# Side-chain substitutions in a minibinder against antibiotic biosynthesis monooxygenase

The target was antibiotic biosynthesis monooxygenase from Actinomycetes.

Target sequence: MPHVVIATWKAKPGRAGRIRKILETVAPLNRAEEKMLQFEAHVSTEDPDTFVLYEKYTDASGYDDHRETETFKSYVLGEALPELAERSVARFEVIG

Starting binder sequence: HLTEEEKEKRLEKQKKEILKEMDEANKELVKRKNEKAKYLLKRFKKSFEEIYEGLGQYDVEDAAIFIKYLLK

The two are predicted to dock like this:
């Protein structure tokens, strides 16, 4: 059953450019993961500090594997998180 | 089957526990003289504290993952 993770990131004031650059760097690395079916990062056209990450995996274990990658640990946890004012992560099943 | 109050209490306990784990990791990184990892942990902890009220289960789990990464 495909598994979807949606993350919402709100950058701190003045930090959106850095977040955009981090997401541009990690996107091809994320897409190269065995269980990653689709990865897209979006910036809101209404709020340039708000980003939404769509992550589709072959199954729920895909996100668990993703969190153990060097990419996730170094870029997301080490570089991106200190630039964020807010972050949420939610899991979904595909229904259509 | 947990009530919302029980879920909140459990999460709050986990958030406080992971902050203590960050402090213990910092002591170990001081002992190893790993200045880069110390800096990264300091930035991470500050961010965690700044958004403390909005943290969820995934944030606690991510903190544990990051501590392990820095201590390797």
């Amino acid at each position: 059953m495909p598994h979807v993770v949606i993350a919402t990131w709100k950058a701190k004031p003045g930090r959106a450019g850095r977040i955009r650059k981090i997401l541009e760097t990690v996107a091809p690395l994320n897409r190269a993961e065995e269980k990653m079916l689709q990865f897209e990062a979006h910036v809101s056209t209404e709020d340039p500090d708000t980003f939404v990450l769509y992550e589709k995996y072959t199954d729920a274990s895909g996100y668990d594997d993703h969190r153990e990658t060097e990419t996730f640990k170094s870029y997301v946890l080490g570089e991106a998180l200190p630039e964020l004012a807010e972050r949420s992560v939610a899991r979904f099943e595909v229904i259509g | 089957h947990l009530t919302e109050e029980e879920k909140e209490k459990r999460l709050e306990k986990q958030k406080k526990e992971i902050l203590k784990e960050m402090d213990e990791a910092n002591k170990e990184l001081v002992k190893r003289k790993n200045e880069k990892a110390k800096y990264l942990l300091k930035r991470f902890k500050k961010s965690f504290e700044e958004i403390y009220e909005g943290l969820g289960q995934y944030d606690v789990e991510d903190a544990a993952i990051f501590i392990k990464y820095l201590l390797k």

All structures and outcomes described here were predicted by computation, and none was measured in an experiment.

## The hydrophobic patch and the neighbouring arginines

The first round changed binder Phe66 to Leu. From the binder's third helix, the phenylalanine had rested against target Leu77 and Gly78. The substitution was computed to be strongly unfavorable, and the starting design remained the baseline. The variant could not be placed reliably on the target. Glycine leaves a shallow space on a helix surface, which a broad ring probably covered better than a shorter, branched side chain.

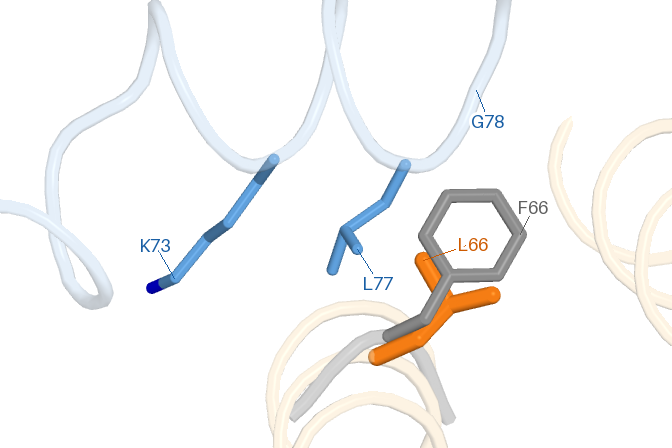
Binder Phe66 to Leu, with the old side chain in gray, the new one in orange, and target Lys73, Leu77 and Gly78 in blue. The close-ups each come from a single predicted structure, whose polar contacts are dashed; the discussion ignores those that don't recur across predictions.

Next came binder Glu61 to Asp, on the same helix, where the glutamate had formed a salt bridge with target Arg67. The modelled interface deteriorated, so Glu61 stayed. Aspartate only grazed Arg67, and binder Tyr58 traded its contacts with target Arg91 for contacts with Arg87 and Ser88. With the charge unchanged, the likely cause was the loss of one methylene group of reach.

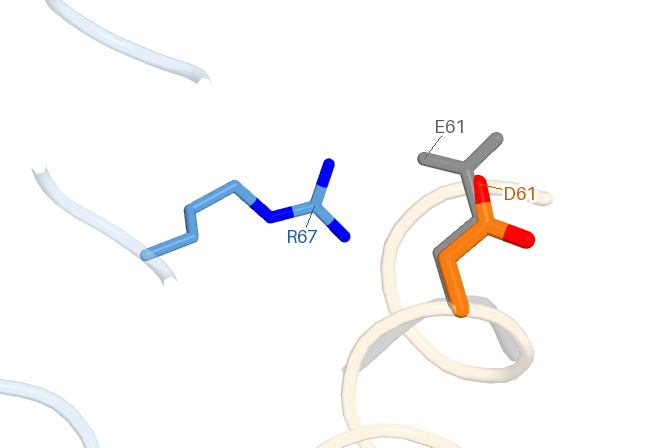
Binder Glu61 to Asp, beside target Arg67.

On the binder's second helix, Phe44 to Tyr altered a ring that had lain against target Leu77 and Leu81. The calculation heavily disfavored it, and it was dropped. No dependable arrangement of the complex emerged. A hydroxyl pressed between leucines would give up water without finding a hydrogen-bond partner, which may explain the cost of so small an addition.

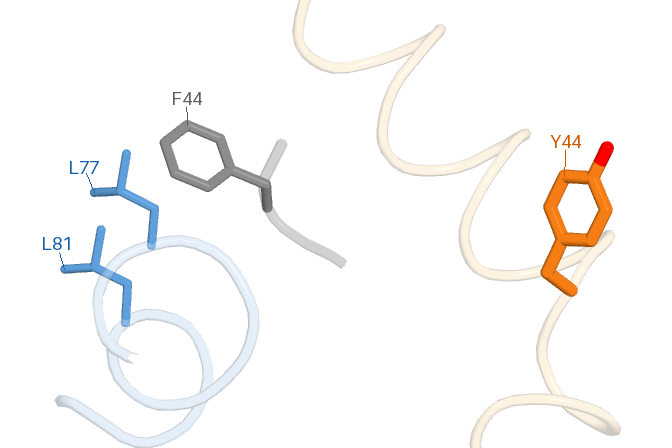
Binder Phe44 to Tyr, overlaid on the earlier design's pose, with target Leu77 and Leu81.

The following round changed binder Tyr58 to Met, on the third helix. The tyrosine had touched target Tyr63, Val89 and Arg91, with a hydrogen bond to Arg91 and another, through its backbone, to target Arg67. Methionine was predicted to be very harmful and was not kept. The binder's position became uncertain, suggesting that a flexible, nonpolar chain could not stand in for the tyrosine.

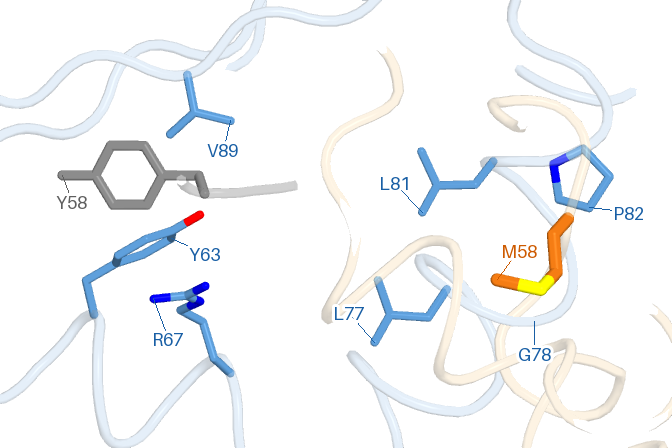
Binder Tyr58 to Met, overlaid on the earlier pose, with target residues including Tyr63, Arg67 and Val89.

Binder Tyr58 to Phe retained the ring that had met target Tyr63, Val89 and Arg91, removing only the hydroxyl. The modelled interface deteriorated sharply, and the baseline stood. Again the model settled on no trustworthy placement. The ring alone was apparently insufficient, which pointed to the polar contact with target Arg91 as an important part of the tyrosine's role.

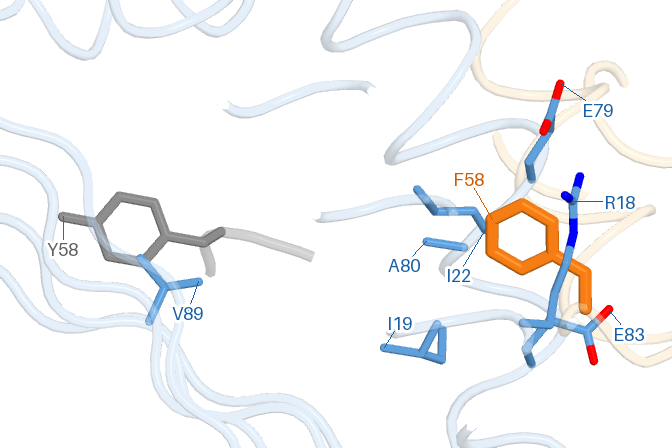
Binder Tyr58 to Phe, overlaid on the earlier pose, with target residues including Glu79, Glu83 and Val89.

Binder Tyr58 to Asp put a short acid in place of the same ring, next to target Val89 and Arg91. This was computed to be favorable and became the new baseline. Asp58 kept the backbone hydrogen bond to target Arg67 and formed salt bridges with both Arg67 and Arg91, although binder Ile51 eased away from target Ala85. Taken with methionine and phenylalanine, the result suggested that an oxygen able to engage arginine mattered more here than hydrophobic bulk.

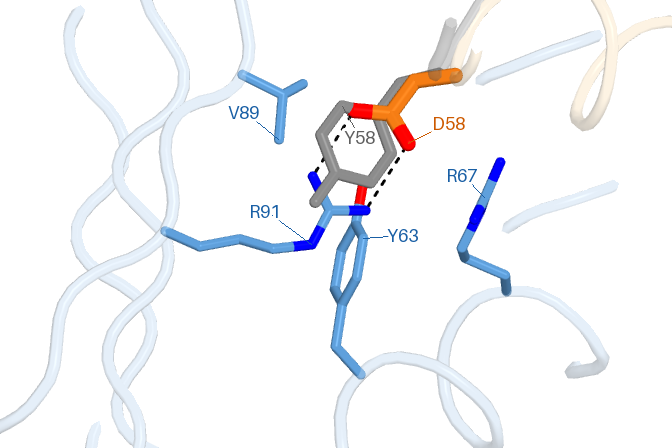
Binder Tyr58 to Asp, among target Tyr63, Arg67, Val89 and Arg91.

With Asp58 in place, the next substitution was binder Ile65 to His. The isoleucine, also on the third helix, had nestled against target Arg67, Lys73 and Leu77. The calculation strongly disfavored the change, and Ile65 was retained. Histidine left those partners to touch and hydrogen-bond with target Glu68. The new bond probably could not repay the lost nonpolar contact with leucine and with the carbon stems of arginine and lysine.

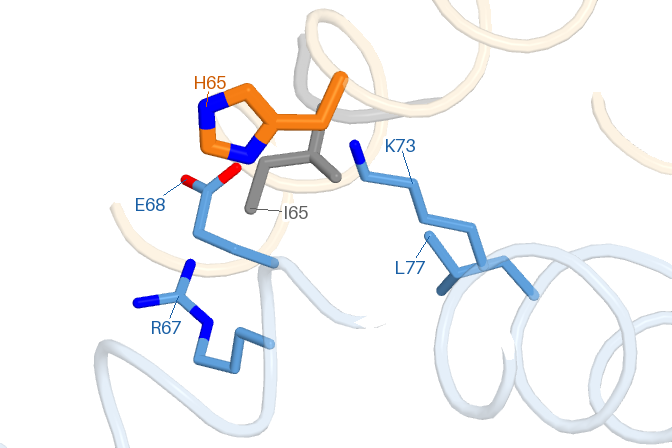
Binder Ile65 to His, with target Arg67, Glu68, Lys73 and Leu77.

Binder Phe44 to Tyr was then tried on the Asp58 baseline, again altering the ring against target Leu77 and Leu81. It was predicted to be severely harmful and was discarded. As before, the complex could not be modelled with confidence, so the apparent need for a nonpolar ring had outlasted the gain at position 58.

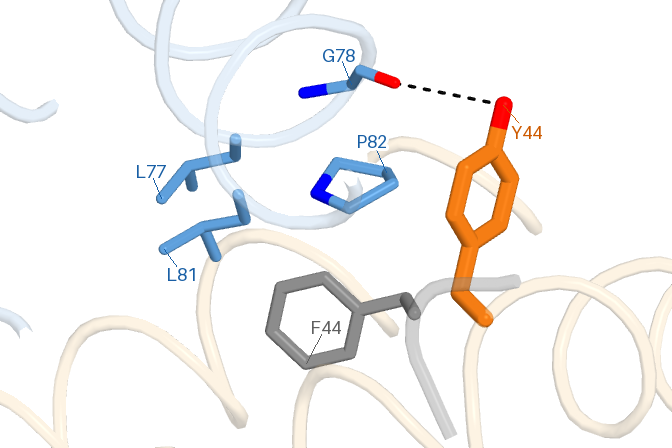
Binder Phe44 to Tyr, with target Leu77, Gly78, Leu81 and Pro82.

## Salt bridges at the rim and centre

Binder Glu50 to Leu replaced a second-helix acid that had paired with Lys12, in a target loop. The substitution was computed to be unfavorable, leaving the baseline as it was. Leucine found no lasting partner, and binder Ser47 lost its hydrogen bond to the backbone of target Leu81. The salt bridge may have helped hold this stretch of helix against the target.

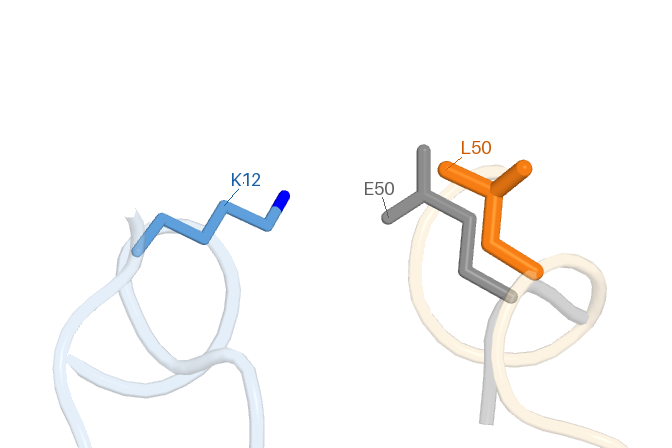
Binder Glu50 to Leu, near target Lys12.

The round after that reversed a charge with binder Glu61 to Arg, at the salt bridge to target Arg67. It was predicted to be harmless but no help, and was not carried forward. Arg61 lay against target Arg67 despite the nearby positive charges of that residue and Arg91, while binder Ile65 lost touch with Arg67. Since a long base was tolerated where a short acid was not, reach seemed to count for more than charge.

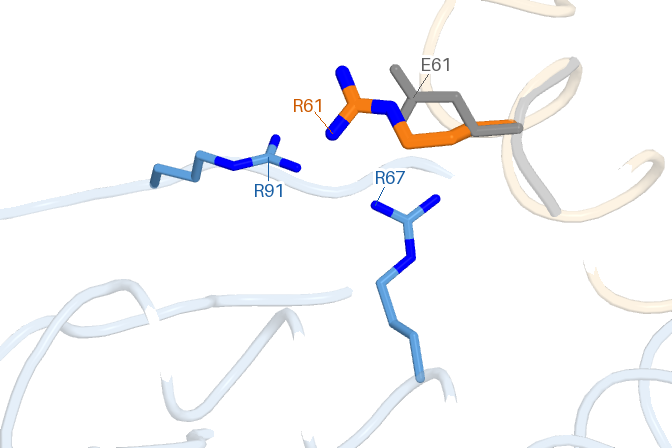
Binder Glu61 to Arg, with target Arg67 and Arg91.

One position along, binder Asp62 to Thr changed a residue that had formed salt bridges with target Arg67 and Arg87 while touching Phe72 and Leu77. The modelled interface deteriorated greatly, and Asp62 stayed. The variant had no reliable docking position. Small and neutral, threonine presumably gave up the charge pairing while offering little extra surface in return.

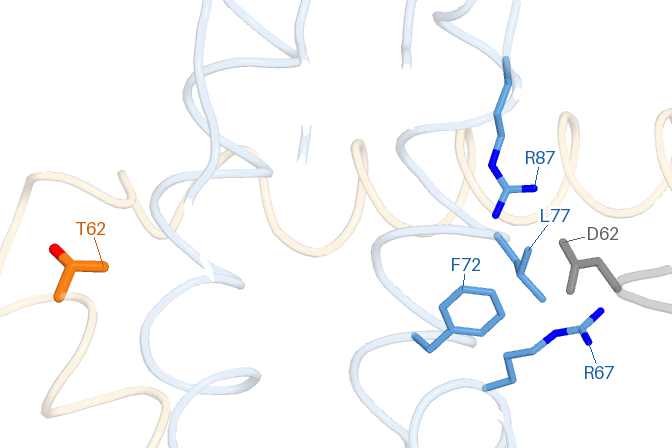
Binder Asp62 to Thr, overlaid on the earlier pose, with target Arg67, Phe72, Leu77 and Arg87.

## Outside the contact surface

Binder Lys38 to Val involved a second-helix residue that had made no persistent contact with the target. The calculation favored it, and Val38 joined Asp58 in the baseline. Valine made no persistent contact either, so the interface contacts did not explain the gain. An effect within the binder itself was possible, but remained a guess.

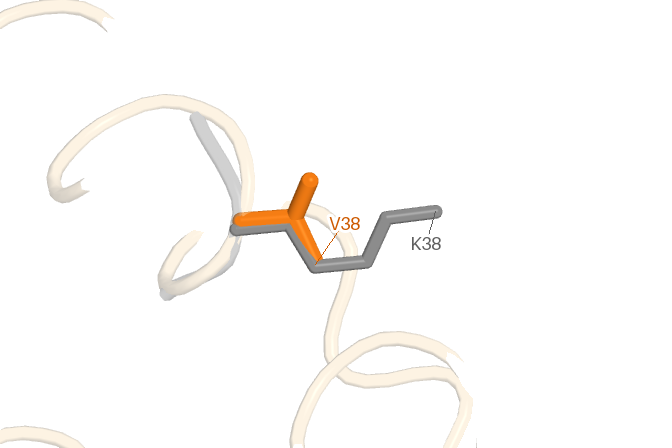
Binder Lys38 to Val, with no target residue close enough to draw.

Binder Glu4 to Lys reversed a charge on the first helix, at another position without a steady target partner. The calculation was essentially indifferent, and Glu4 was kept. Lysine likewise stayed out of the interface, probably too far away for its charge to matter to the target.

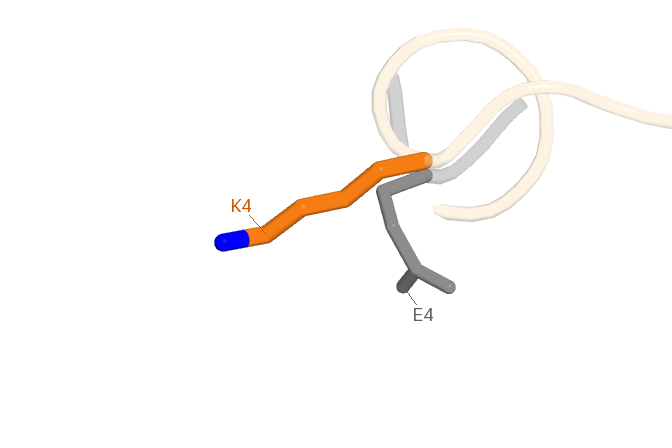
Binder Glu4 to Lys, with no target residue within drawing distance.

## The edge along target Leu81 to Ala85

Binder Ser47 to Met replaced a small second-helix residue that had touched target Pro82 and hydrogen-bonded to the backbone of Leu81. The substitution was computed to be roughly neutral, so the baseline kept serine. Methionine lost the hydrogen bond but leaned on both target residues, and the added nonpolar contact plausibly offset the loss.

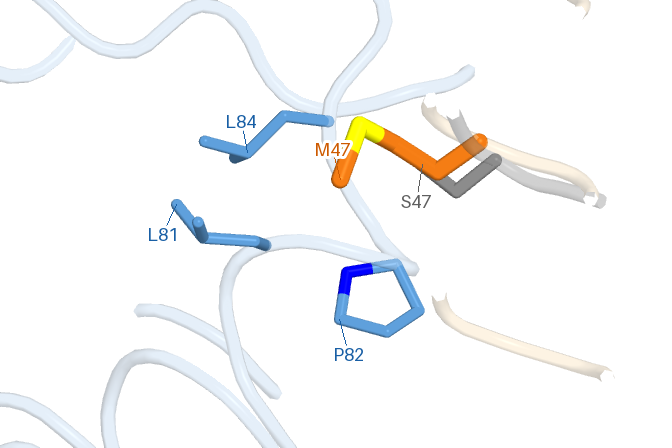
Binder Ser47 to Met, with target Leu81, Pro82 and Leu84.

A helical turn further on came binder Ile51 to Arg. In the baseline, the isoleucine had only brushed target Leu84 and Ala85. The modelled interface improved, and Arg51 was carried forward. Arginine settled against target Ala85, restoring a contact that had faded when Asp58 was introduced. No salt bridge appeared, so its longer reach was a likelier explanation than a specific charge pair.

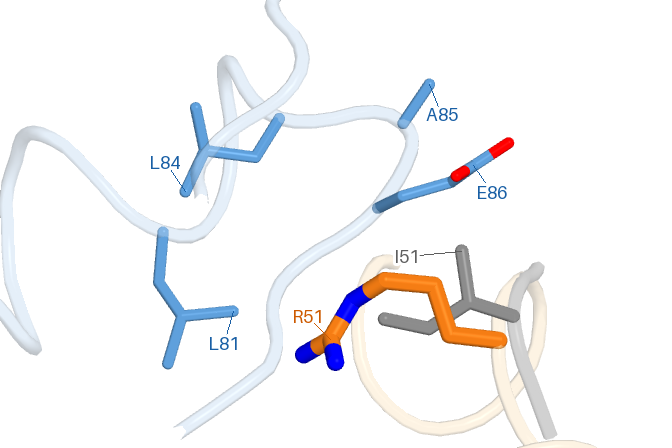
Binder Ile51 to Arg, with target Leu81, Leu84, Ala85 and Glu86.

## The centre around target Leu77

Binder Asp62 to Trp placed a large aromatic group where the acid had paired with target Arg67 and Arg87 and touched Phe72 and Leu77. This was predicted to be harmful and was not adopted. Tryptophan spread across target Phe72, Val76, Leu77, Leu81 and Arg87, but the position's salt bridges were gone. Binder Asp58 also left target Arg67 and Arg91 for Arg87, whose positive charge now sat near binder Arg51. The broader packing may explain why tryptophan cost less than threonine had, without matching aspartate.

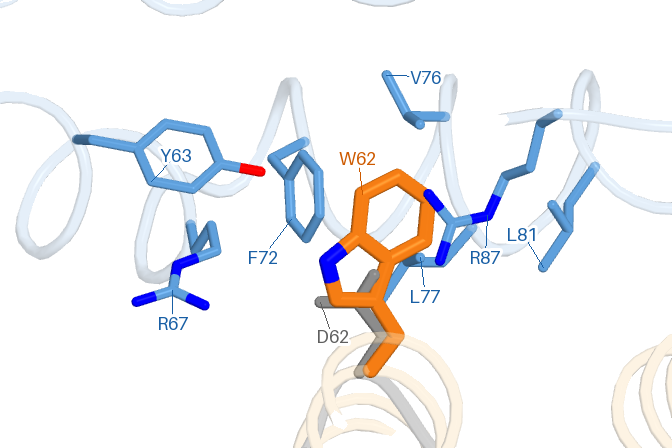
Binder Asp62 to Trp, with target residues including Arg67, Phe72, Val76, Leu77, Leu81 and Arg87.

Binder Phe66 to Leu was repeated on the updated baseline, where the ring still covered target Leu77 and Gly78. The calculation disfavored it by a wide margin, and Phe66 remained. This time the contacts could be read: leucine reached target Leu77 but not Gly78, which binder Leu40 touched instead. That supported the inference that the ring's breadth was needed to span both residues.

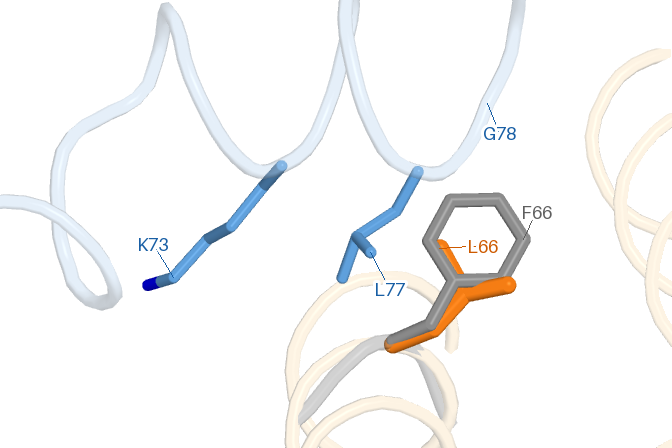
Binder Phe66 to Leu, with target Lys73, Leu77 and Gly78.

## The interface as a whole

The best design combined binder Tyr58 to Asp, Lys38 to Val and Ile51 to Arg. It was computed to be far more favorable than the start, and its interface was predicted with confidence.

Final binder sequence: HLTEEEKEKRLEKQKKEILKEMDEANKELVKRKNEKAVYLLKRFKKSFEERYEGLGQDDVEDAAIFIKYLLK

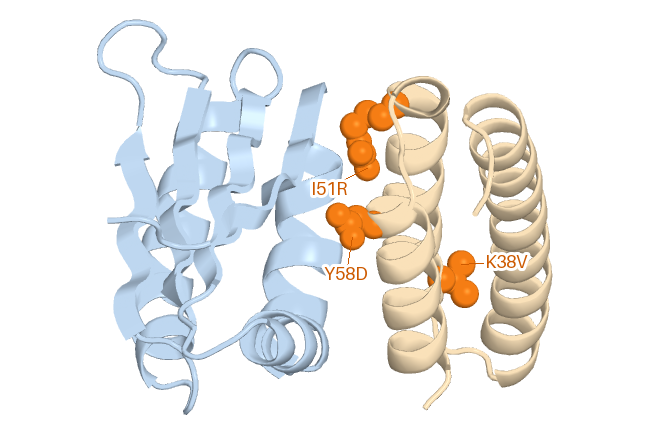
The whole final complex, with the target in pale blue, the binder in pale orange, and side chains that differ from the start as orange spheres.

The predictions favored a nonpolar centre, with binder Phe44 and Phe66 covering target Leu77, Gly78 and Leu81, and binder Ile65 against target Lys73. Beside it, they favored aspartates at binder positions 58 and 62, facing the cluster of target Arg67, Arg87 and Arg91.

Around the edge, the calculation preferred an acid at binder position 50 for target Lys12, a long side chain of either charge at 61, and arginine at 51 to reach target Ala85. Binder position 47 accepted serine or methionine. Binder Arg43 paired with target Glu83, and binder Tyr69 and Lys72 engaged target Glu70, but these positions were never varied.

By these predictions, the binder changes to avoid were adding polarity at 44 or 65, trading the ring at 66 for leucine, shortening 61, placing a nonpolar side chain at 50 or 58, and giving up the acid at 62, even in exchange for wider hydrophobic contact.